Q: The target is an Rrf2 family protein, with this sequence: MNSDFCVAVHGLVYLKHKNDMVPSEELAKNICTNPARVRKVMARLKRAGLVQTKEGKVGGYSSVEKAGDITLYRIAEALSIRFVDASWRSGDSDMSCLIASGMAEVMNGIYLELNGLCLDKLKQITVGEVEKQLFSRKRKGEAK

The starting minibinder is: GFNYEDVEDMIDDAFDYFEALLEQLERDDDENGGDENEAMRERLYKLLTALANFLEDDDDPEAAIELIQSFLN

Predicted complex (target, then binder):
Amino acid sequence: MNSDFCVAVHGLVYLKHKNDMVPSEELAKNICTNPARVRKVMARLKRAGLVQTKEGKVGGYSSVEKAGDITLYRIAEALSIRFVDASWRSGDSDMSCLIASGMAEVMNGIYLELNGLCLDKLKQITVGEVEKQLFSRKRKGEAK
Amino acid sequence: GFNYEDVEDMIDDAFDYFEALLEQLERDDDENGGDENEAMRERLYKLLTALANFLEDDDDPEAAIELIQSFLN
């Protein structure tokens, strides 16, 4: 699972909750990651129109209009996330054995289908719904 | 020359690699109750910051590549 995806969802929910300009250091503290990771993720979200930025000494990030309607699919798309992917390829396309030379392409097709199913599910989940789940837990969560 | 999107993908992959290393060094120092890797952790943090700056502002990609190469030496 790519950690950038979680950082993005967490950050957008936090920005929506704060409803104000939030610097990368505050986001990083809440997410429990470093500010450089937050800046990297937010740059991609900005290009996709999923977050606003303000330049200057007191710069930071803020929610866009109707941020609660943002689907997790749009976030995954903005980050080019592949939930099902393999970094390793078996065989070698130059081999004469059809198993050895063809398996990687066949497996890639299977991974693409599975990744498509993941993305289709994410079209059904919004930042607002994640926020709602988090705050519905407050009576079950203990003081921390 | 370089395709701009290919360079950004390379920088993004490098960022993930070095961040994972930084996180491992942080866990190691926490387990040992010390700061044995403090200097390397600071170097890594500076590298990550420089890579984030490139990804934010589309700064000089050759400078970002040189920073990665210099760190690896």
């Amino acid at each position: 699972m790519n950690s950038d995806f979680c950082v993005a969802v967490h950050g957008l929910v936090y920005l929506k909750h704060k409803n104000d300009m939030v610097p990368s250091e505050e986001l990083a503290k809440n997410i429990c990651t470093n500010p450089a990771r937050v800046r990297k993720v937010m740059a991609r979200l900005k290009r996709a129109g999923l977050v606003q930025t303000k330049e200057g000494k007191v710069g930071g990030y803020s929610s866009v209009e109707k941020a609660g309607d943002i689907t997790l699919y749009r976030i995954a798309e903005a980050l080019s996330i592949r939930f099902v992917d393999a970094s390793w390829r078996s065989g070698d396309s130059d081999m004469s054995c059809l198993i050895a030379s063809g398996m990687a392409e066949v497996m890639n097709g299977i991974y693409l289908e599975l990744n498509g199913l993941c993305l289709d599910k994410l079209k059904q989940i919004t930042v607002g719904e994640v926020e709602k789940q988090l705050f519905s837990r407050k009576r079950k969560g203990e003081a921390k | 020359g370089f395709n701009y999107e290919d360079v950004e993908d390379m920088i993004d992959d490098a960022f993930d690699y070095f961040e994972a290393l930084l996180e491992q060094l942080e866990r190691d120092d926490d387990e040992n109750g010390g700061d044995e890797n403090e200097a390397m952790r600071e170097r890594l943090y500076k590298l990550l910051t420089a890579l984030a700056n490139f990804l934010e502002d589309d700064d000089d990609p050759e400078a970002a590549i040189e920073l990665i190469q210099s760190f690896l030496n």

A: All structures and binding effects here are computed rather than measured, so they may be mistaken.

Q: What does F15E+D58Y in the binder do to target engagement?

A: It is predicted to weaken it, so the starting design remains the parent. The binder's F15, in helix 1, lies against the target's A36, R37 and K40, while its loop residue D58 forms a salt bridge with the target's R47. The candidate gives up both a ring and that charge pair, but has no reliable pose to show which matters.

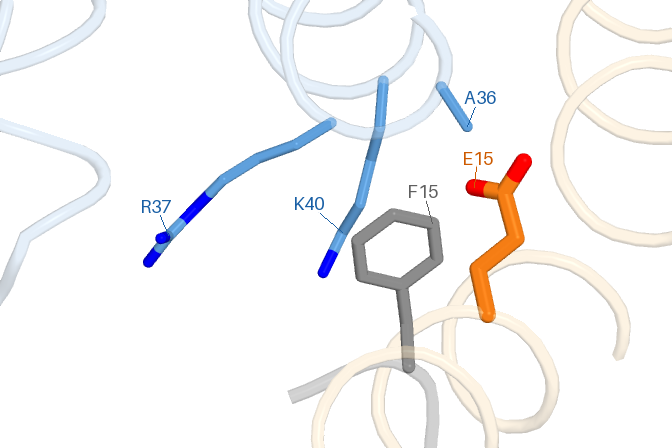
F15E beside the target's A36, R37 and K40, with the old side chain gray, the new one orange and target residues blue. In every panel, a dashed line is a polar contact in that particular model; a bond that most other predictions lack is treated as absent in the text.

Q: Is the D16E+T49L version a better binder than the parent?

A: No, they are predicted to be on par, and the parent stays. In helix 1, D16 pairs with the target's R37 and K40, whereas E16 keeps only R37. In helix 2, T49 grazes the target's A36 and R39, and L49 rests on A36. Neighboring contacts shuffle too, and gains and losses may cancel.

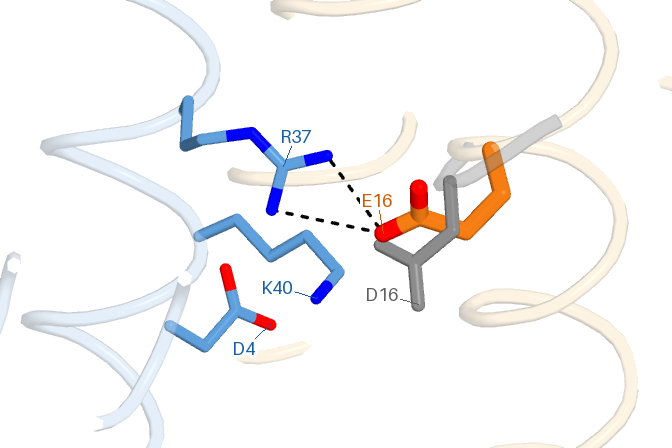
D16E with the target's D4, R37 and K40.

Q: Is binding better after L25A+Y45M, or not?

A: Better, in the prediction, and this becomes the parent. Position 25 has no lasting target contact either way. In helix 2, Y45 leans on the target's P35, while M45 meets N34 instead, and the binder's A52 gains contact with the target's R39. Flexible methionine may let the helix settle closer, though neither substitution is tested alone.

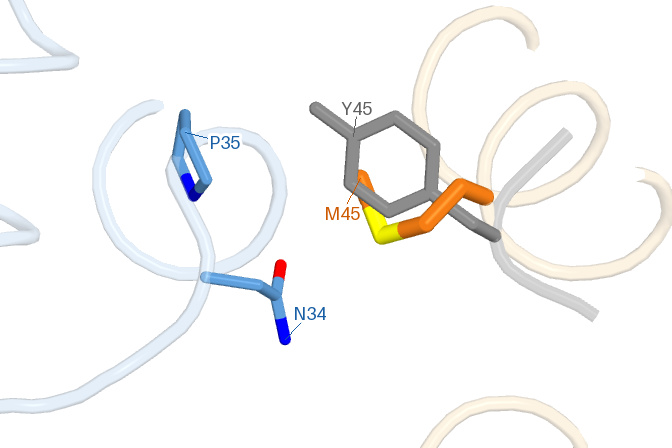
Y45M near the target's N34 and P35.

Q: How does E8Q+M45L affect engagement?

A: The computed engagement is weaker, so the parent stands. E8, in helix 1, forms salt bridges with the target's R44 and R47, which neutral glutamine cannot do. Branched leucine may also fit the target's N34 less well than methionine. The candidate's placement is too uncertain to test either idea.

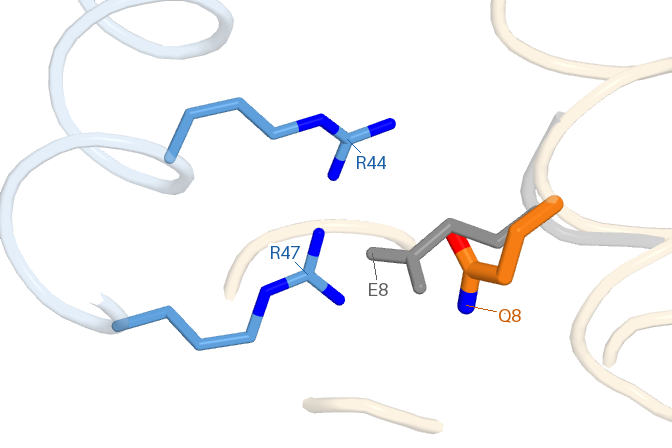
E8Q laid onto the parent's pose, with the target's R44 and R47.

Q: Does L55F make a better binder than the parent?

A: Yes, it is predicted to, and it is carried forward. Both side chains at this helix 2 position lie against the target's K40. With F55, the backbone also hydrogen-bonds to the target's R47, and the binder's D58 recovers a salt bridge there. The broader ring plausibly covers lysine's hydrocarbon stem better.

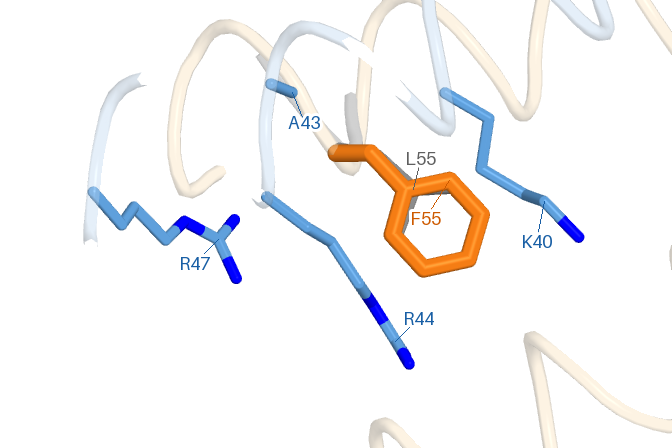
L55F among the target's K40, A43, R44 and R47.

Q: Does binding improve after E26Q+D57G, or not?

A: Predicted binding improves, making this the new parent. Neither position 26 in helix 1 nor 57 in helix 2 touches the target steadily, before or after, so contacts do not explain the gain.

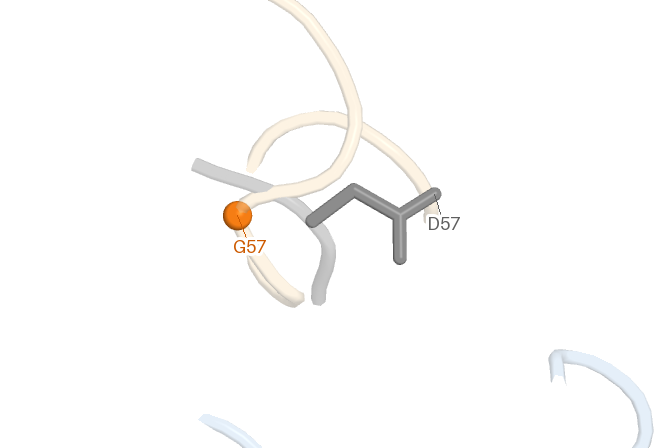
D57G, with no target residue close enough to draw.

Q: What is the consequence of E56D for engagement?

A: Engagement is expected to weaken, and the parent is kept. E56, in helix 2, both lies along the target's R39 and forms a salt bridge with it. Aspartate, one carbon shorter, keeps the bridge but loses the packing, which suggests that reach matters as well as charge.

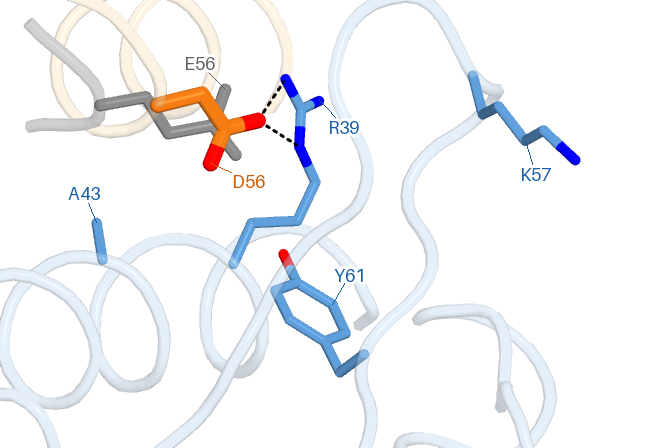
E56D with the target's R39, A43, K57 and Y61.

Q: Is the E19N+T49N+L67A version better than the parent?

A: Yes, it is the better binder by prediction, and takes over as parent. In helix 1, N19 keeps E19's hydrogen bond to the target's N34 but gives up the packing and salt bridge with R37. The binder's E23 now pairs with that arginine, and its L22 settles against N34. N49 turns a glancing contact into a hydrogen bond with the target's R39, while position 67 in helix 3 stays off the interface. The credit belongs to the set.

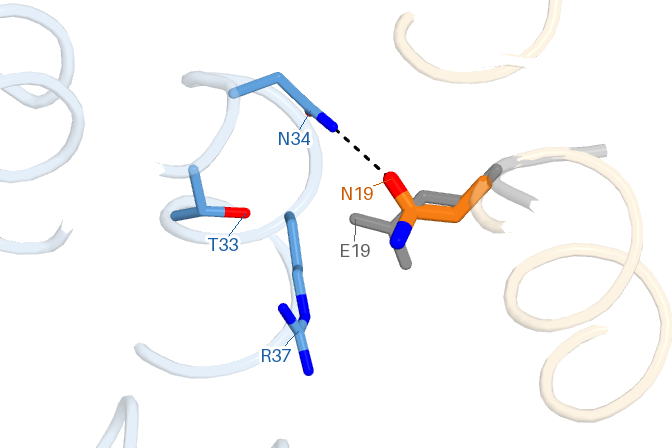
E19N beside the target's T33, N34 and R37.

Q: Is binding better after K46A?

A: Not better; it is predicted to be about unchanged, and the parent stays. Position 46 is in helix 2, but neither lysine nor alanine makes steady contact with the target.

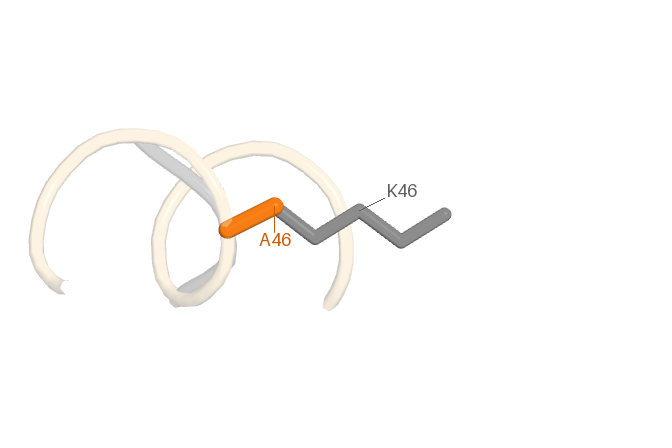
K46A, with no target residue within drawing range.

Q: What happens to engagement with F15H+L22Y?

A: It is predicted to fall sharply, so the candidate is dropped. H15 still meets the target's R37 and K40 but loses phenylalanine's contact with A36. Y22 touches the target's N34 as L22 does, and the binder's E8 loses its bridge to the target's R44. The smaller, more polar ring at 15 may fit poorly, though the bulkier tyrosine could contribute.

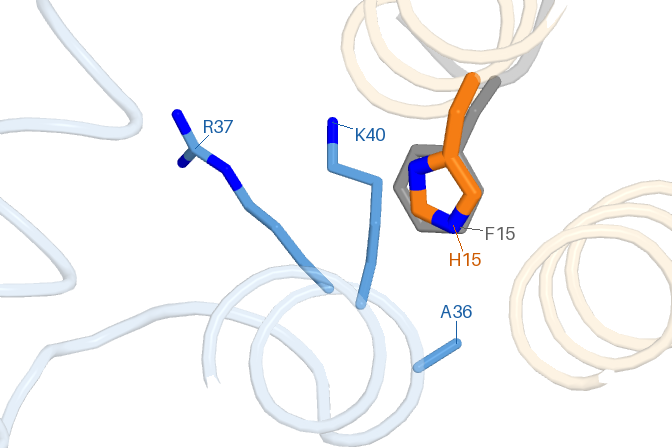
F15H against the target's A36, R37 and K40.

Q: Does F15E on its own give a better binder than the parent?

A: No, a poorer one in the model, and F15 stays. E15 forms salt bridges with the target's R37 and K40 and still lies along K40, but loses the packing against A36 and R37 and sits near the target's acidic D4. The binder's D16 and N19 gain contacts with R37 while its E23 loses one. Even amid positive charges, this spot seems to prefer a nonpolar ring.

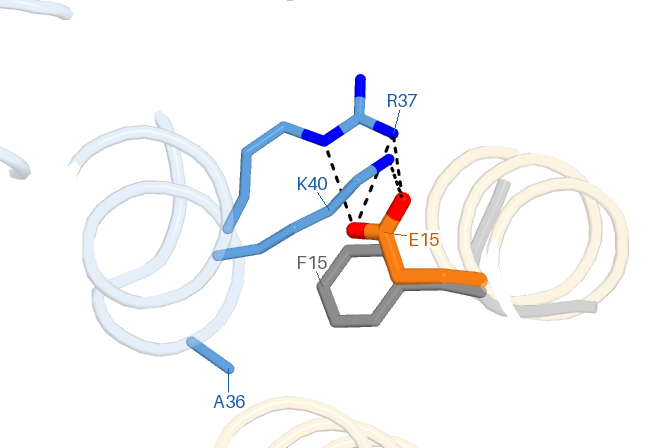
F15E with the target's A36, R37 and K40.

Q: Is binding better after N19F+L22E+L48R, or not?

A: Not better. It is predicted to be far worse, and the parent holds. In the parent, N19 hydrogen-bonds to the target's N34, L22 rests against it, and L48 in helix 2 brushes N34 and A36. Losing a hydrogen-bonding group and charging two nonpolar positions could disrupt this patch, but no dependable pose emerges.

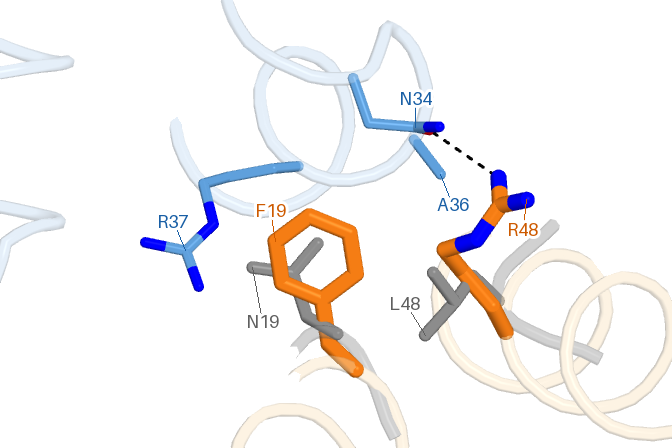
N19F and L48R near the target's N34, A36 and R37.

Q: What effect does L48S+N53D+F55Y have on engagement?

A: The model predicts much weaker engagement, so nothing is carried forward. In helix 2, S48 only skims the target's A36, D53 replaces a hydrogen bond to R39 with a salt bridge, and Y55 stays on K40 with a backbone hydrogen bond to R47. The binder's E23 gains a hydrogen bond to the target's T33, but D12 loses its bridge to the target's K40, and M45 leaves N34. Serine might support the helices less well than leucine, though the cause is not isolated.

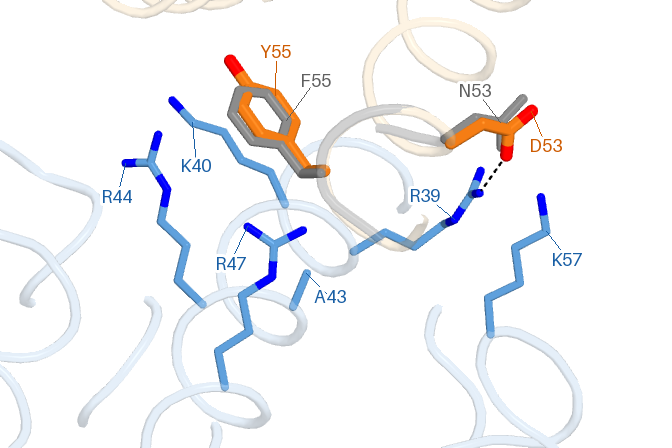
F55Y and N53D with target residues including R39, K40 and R47.

Q: Is the M10F+S70D version a better binder?

A: No, it is computed to be level with the parent, which stays. Position 10 in helix 1 and position 70 in helix 3 have no persistent target contact in either design.

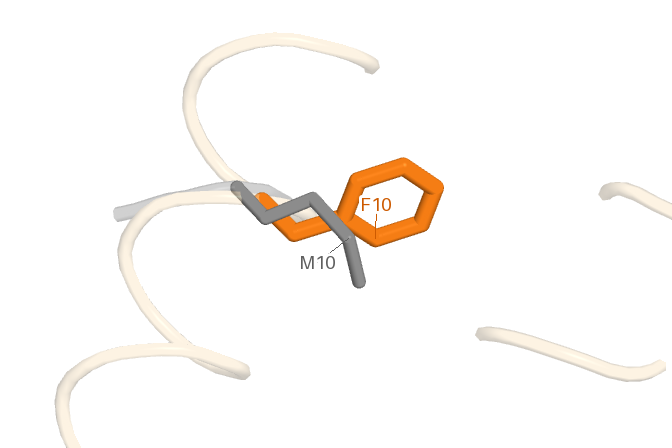
M10F, with no target residue near enough to show.

Q: Does A14S+D16Q+L72Q improve binding, or not?

A: Predicted binding is about the same, so the parent is retained. Positions 14 and 72 stay off the interface. D16 bridges to the target's K40 but sits near its D4, a like charge. Q16 gives up the bridge and hydrogen-bonds to D4 instead, possibly an even trade.

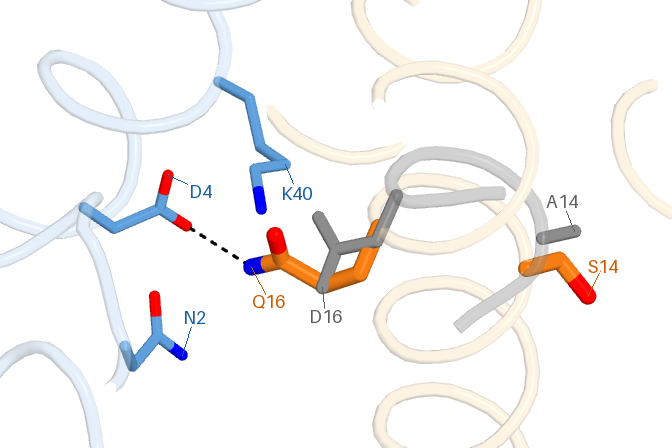
D16Q and A14S with the target's N2, D4 and K40.

Q: What follows for engagement from L48Q+A52R+E56D?

A: It is expected to be far weaker, and the parent stands. The small A52, in helix 2, fits against the target's A36 and R39, where arginine would bring bulk and a like charge. Q48 makes a nonpolar position polar, and E56D is already unfavorable alone. With no trustworthy pose, these explanations remain inferences.

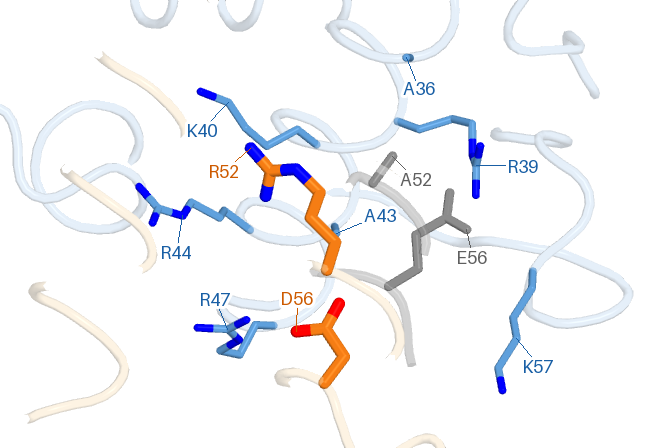
E56D and A52R laid onto the parent's pose, with target residues including A36, R39 and K40.

Q: Is the D12Q+D58W version better than the parent?

A: No, it is predicted to be poorer, and is set aside. D12, in helix 1, forms salt bridges with the target's K40 and R44, despite lying near D4. Q12 offers only packing against K40 and a hydrogen bond to R44, and the binder's E8 loses its own R44 bridge. D58 has no steady contact in this parent, while W58 reaches the target's V58. That gain may be too little to offset the lost charge pairs.

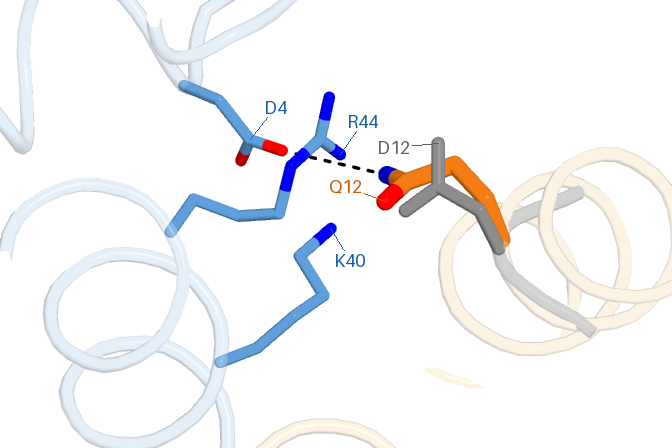
D12Q beside the target's D4, K40 and R44.

Q: Is binding better after E8Q+N49Q+E56K, or not?

A: No, the prediction is far worse, and the parent remains. E8Q removes the charge that pairs with the target's R44 and R47. N49Q lengthens a hydrogen-bond partner of the target's R39, and E56K puts a positive charge beside that same arginine. Repulsion is plausible, but the candidate cannot be placed with confidence.

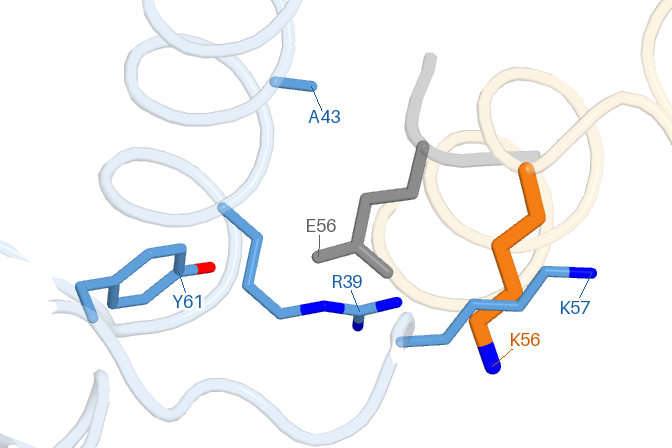
E56K laid onto the parent's pose, with the target's R39, A43, K57 and Y61.

Q: Which design comes out best overall?

A: The one carrying E19N+L25A+E26Q+Y45M+T49N+L55F+D57G+L67A, which has a confidently modelled interface and is predicted to bind far better than the start: GFNYEDVEDMIDDAFDYFNALLEQAQRDDDENGGDENEAMRERLMKLLNALANFFEGDDDPEAAIEAIQSFLN

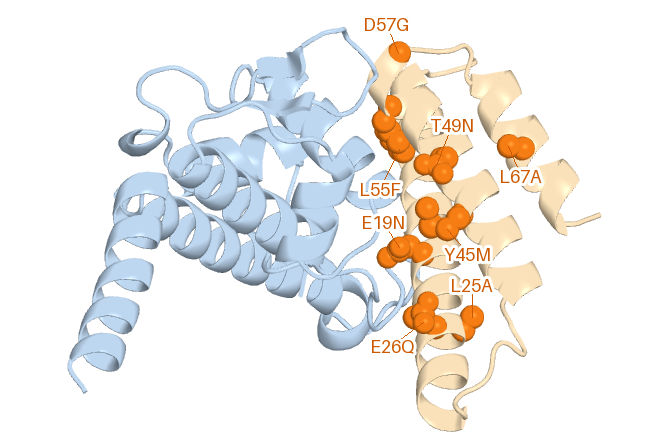
The final complex, with the target pale blue, the binder pale orange and side chains that differ from the start as orange spheres.

Q: What does this target want from a binder?

A: The predictions favor nonpolar packing ringed by acidic and polar side chains, facing the target's basic helix. On the binder, that means phenylalanine at 15 against the target's A36, R37 and K40, another at 55 against K40, and small alanine at 52. The favored acids are E8 for the target's R44 and R47, D12 for K40 and R44, E23 for R37, and the full length of E56 for R39. The binder's N49 and N53 also hydrogen-bond to R39, while its N19, L22 and M45 surround the target's N34. Position 16 appears tolerant.

The predictions argue against an acid at 15 or a shorter one at 56. Less certainly, since these changes come in combinations, they disfavor histidine at 15, neutralizing 8 or 12, polar residues at 48, and positive charges facing the target's R39.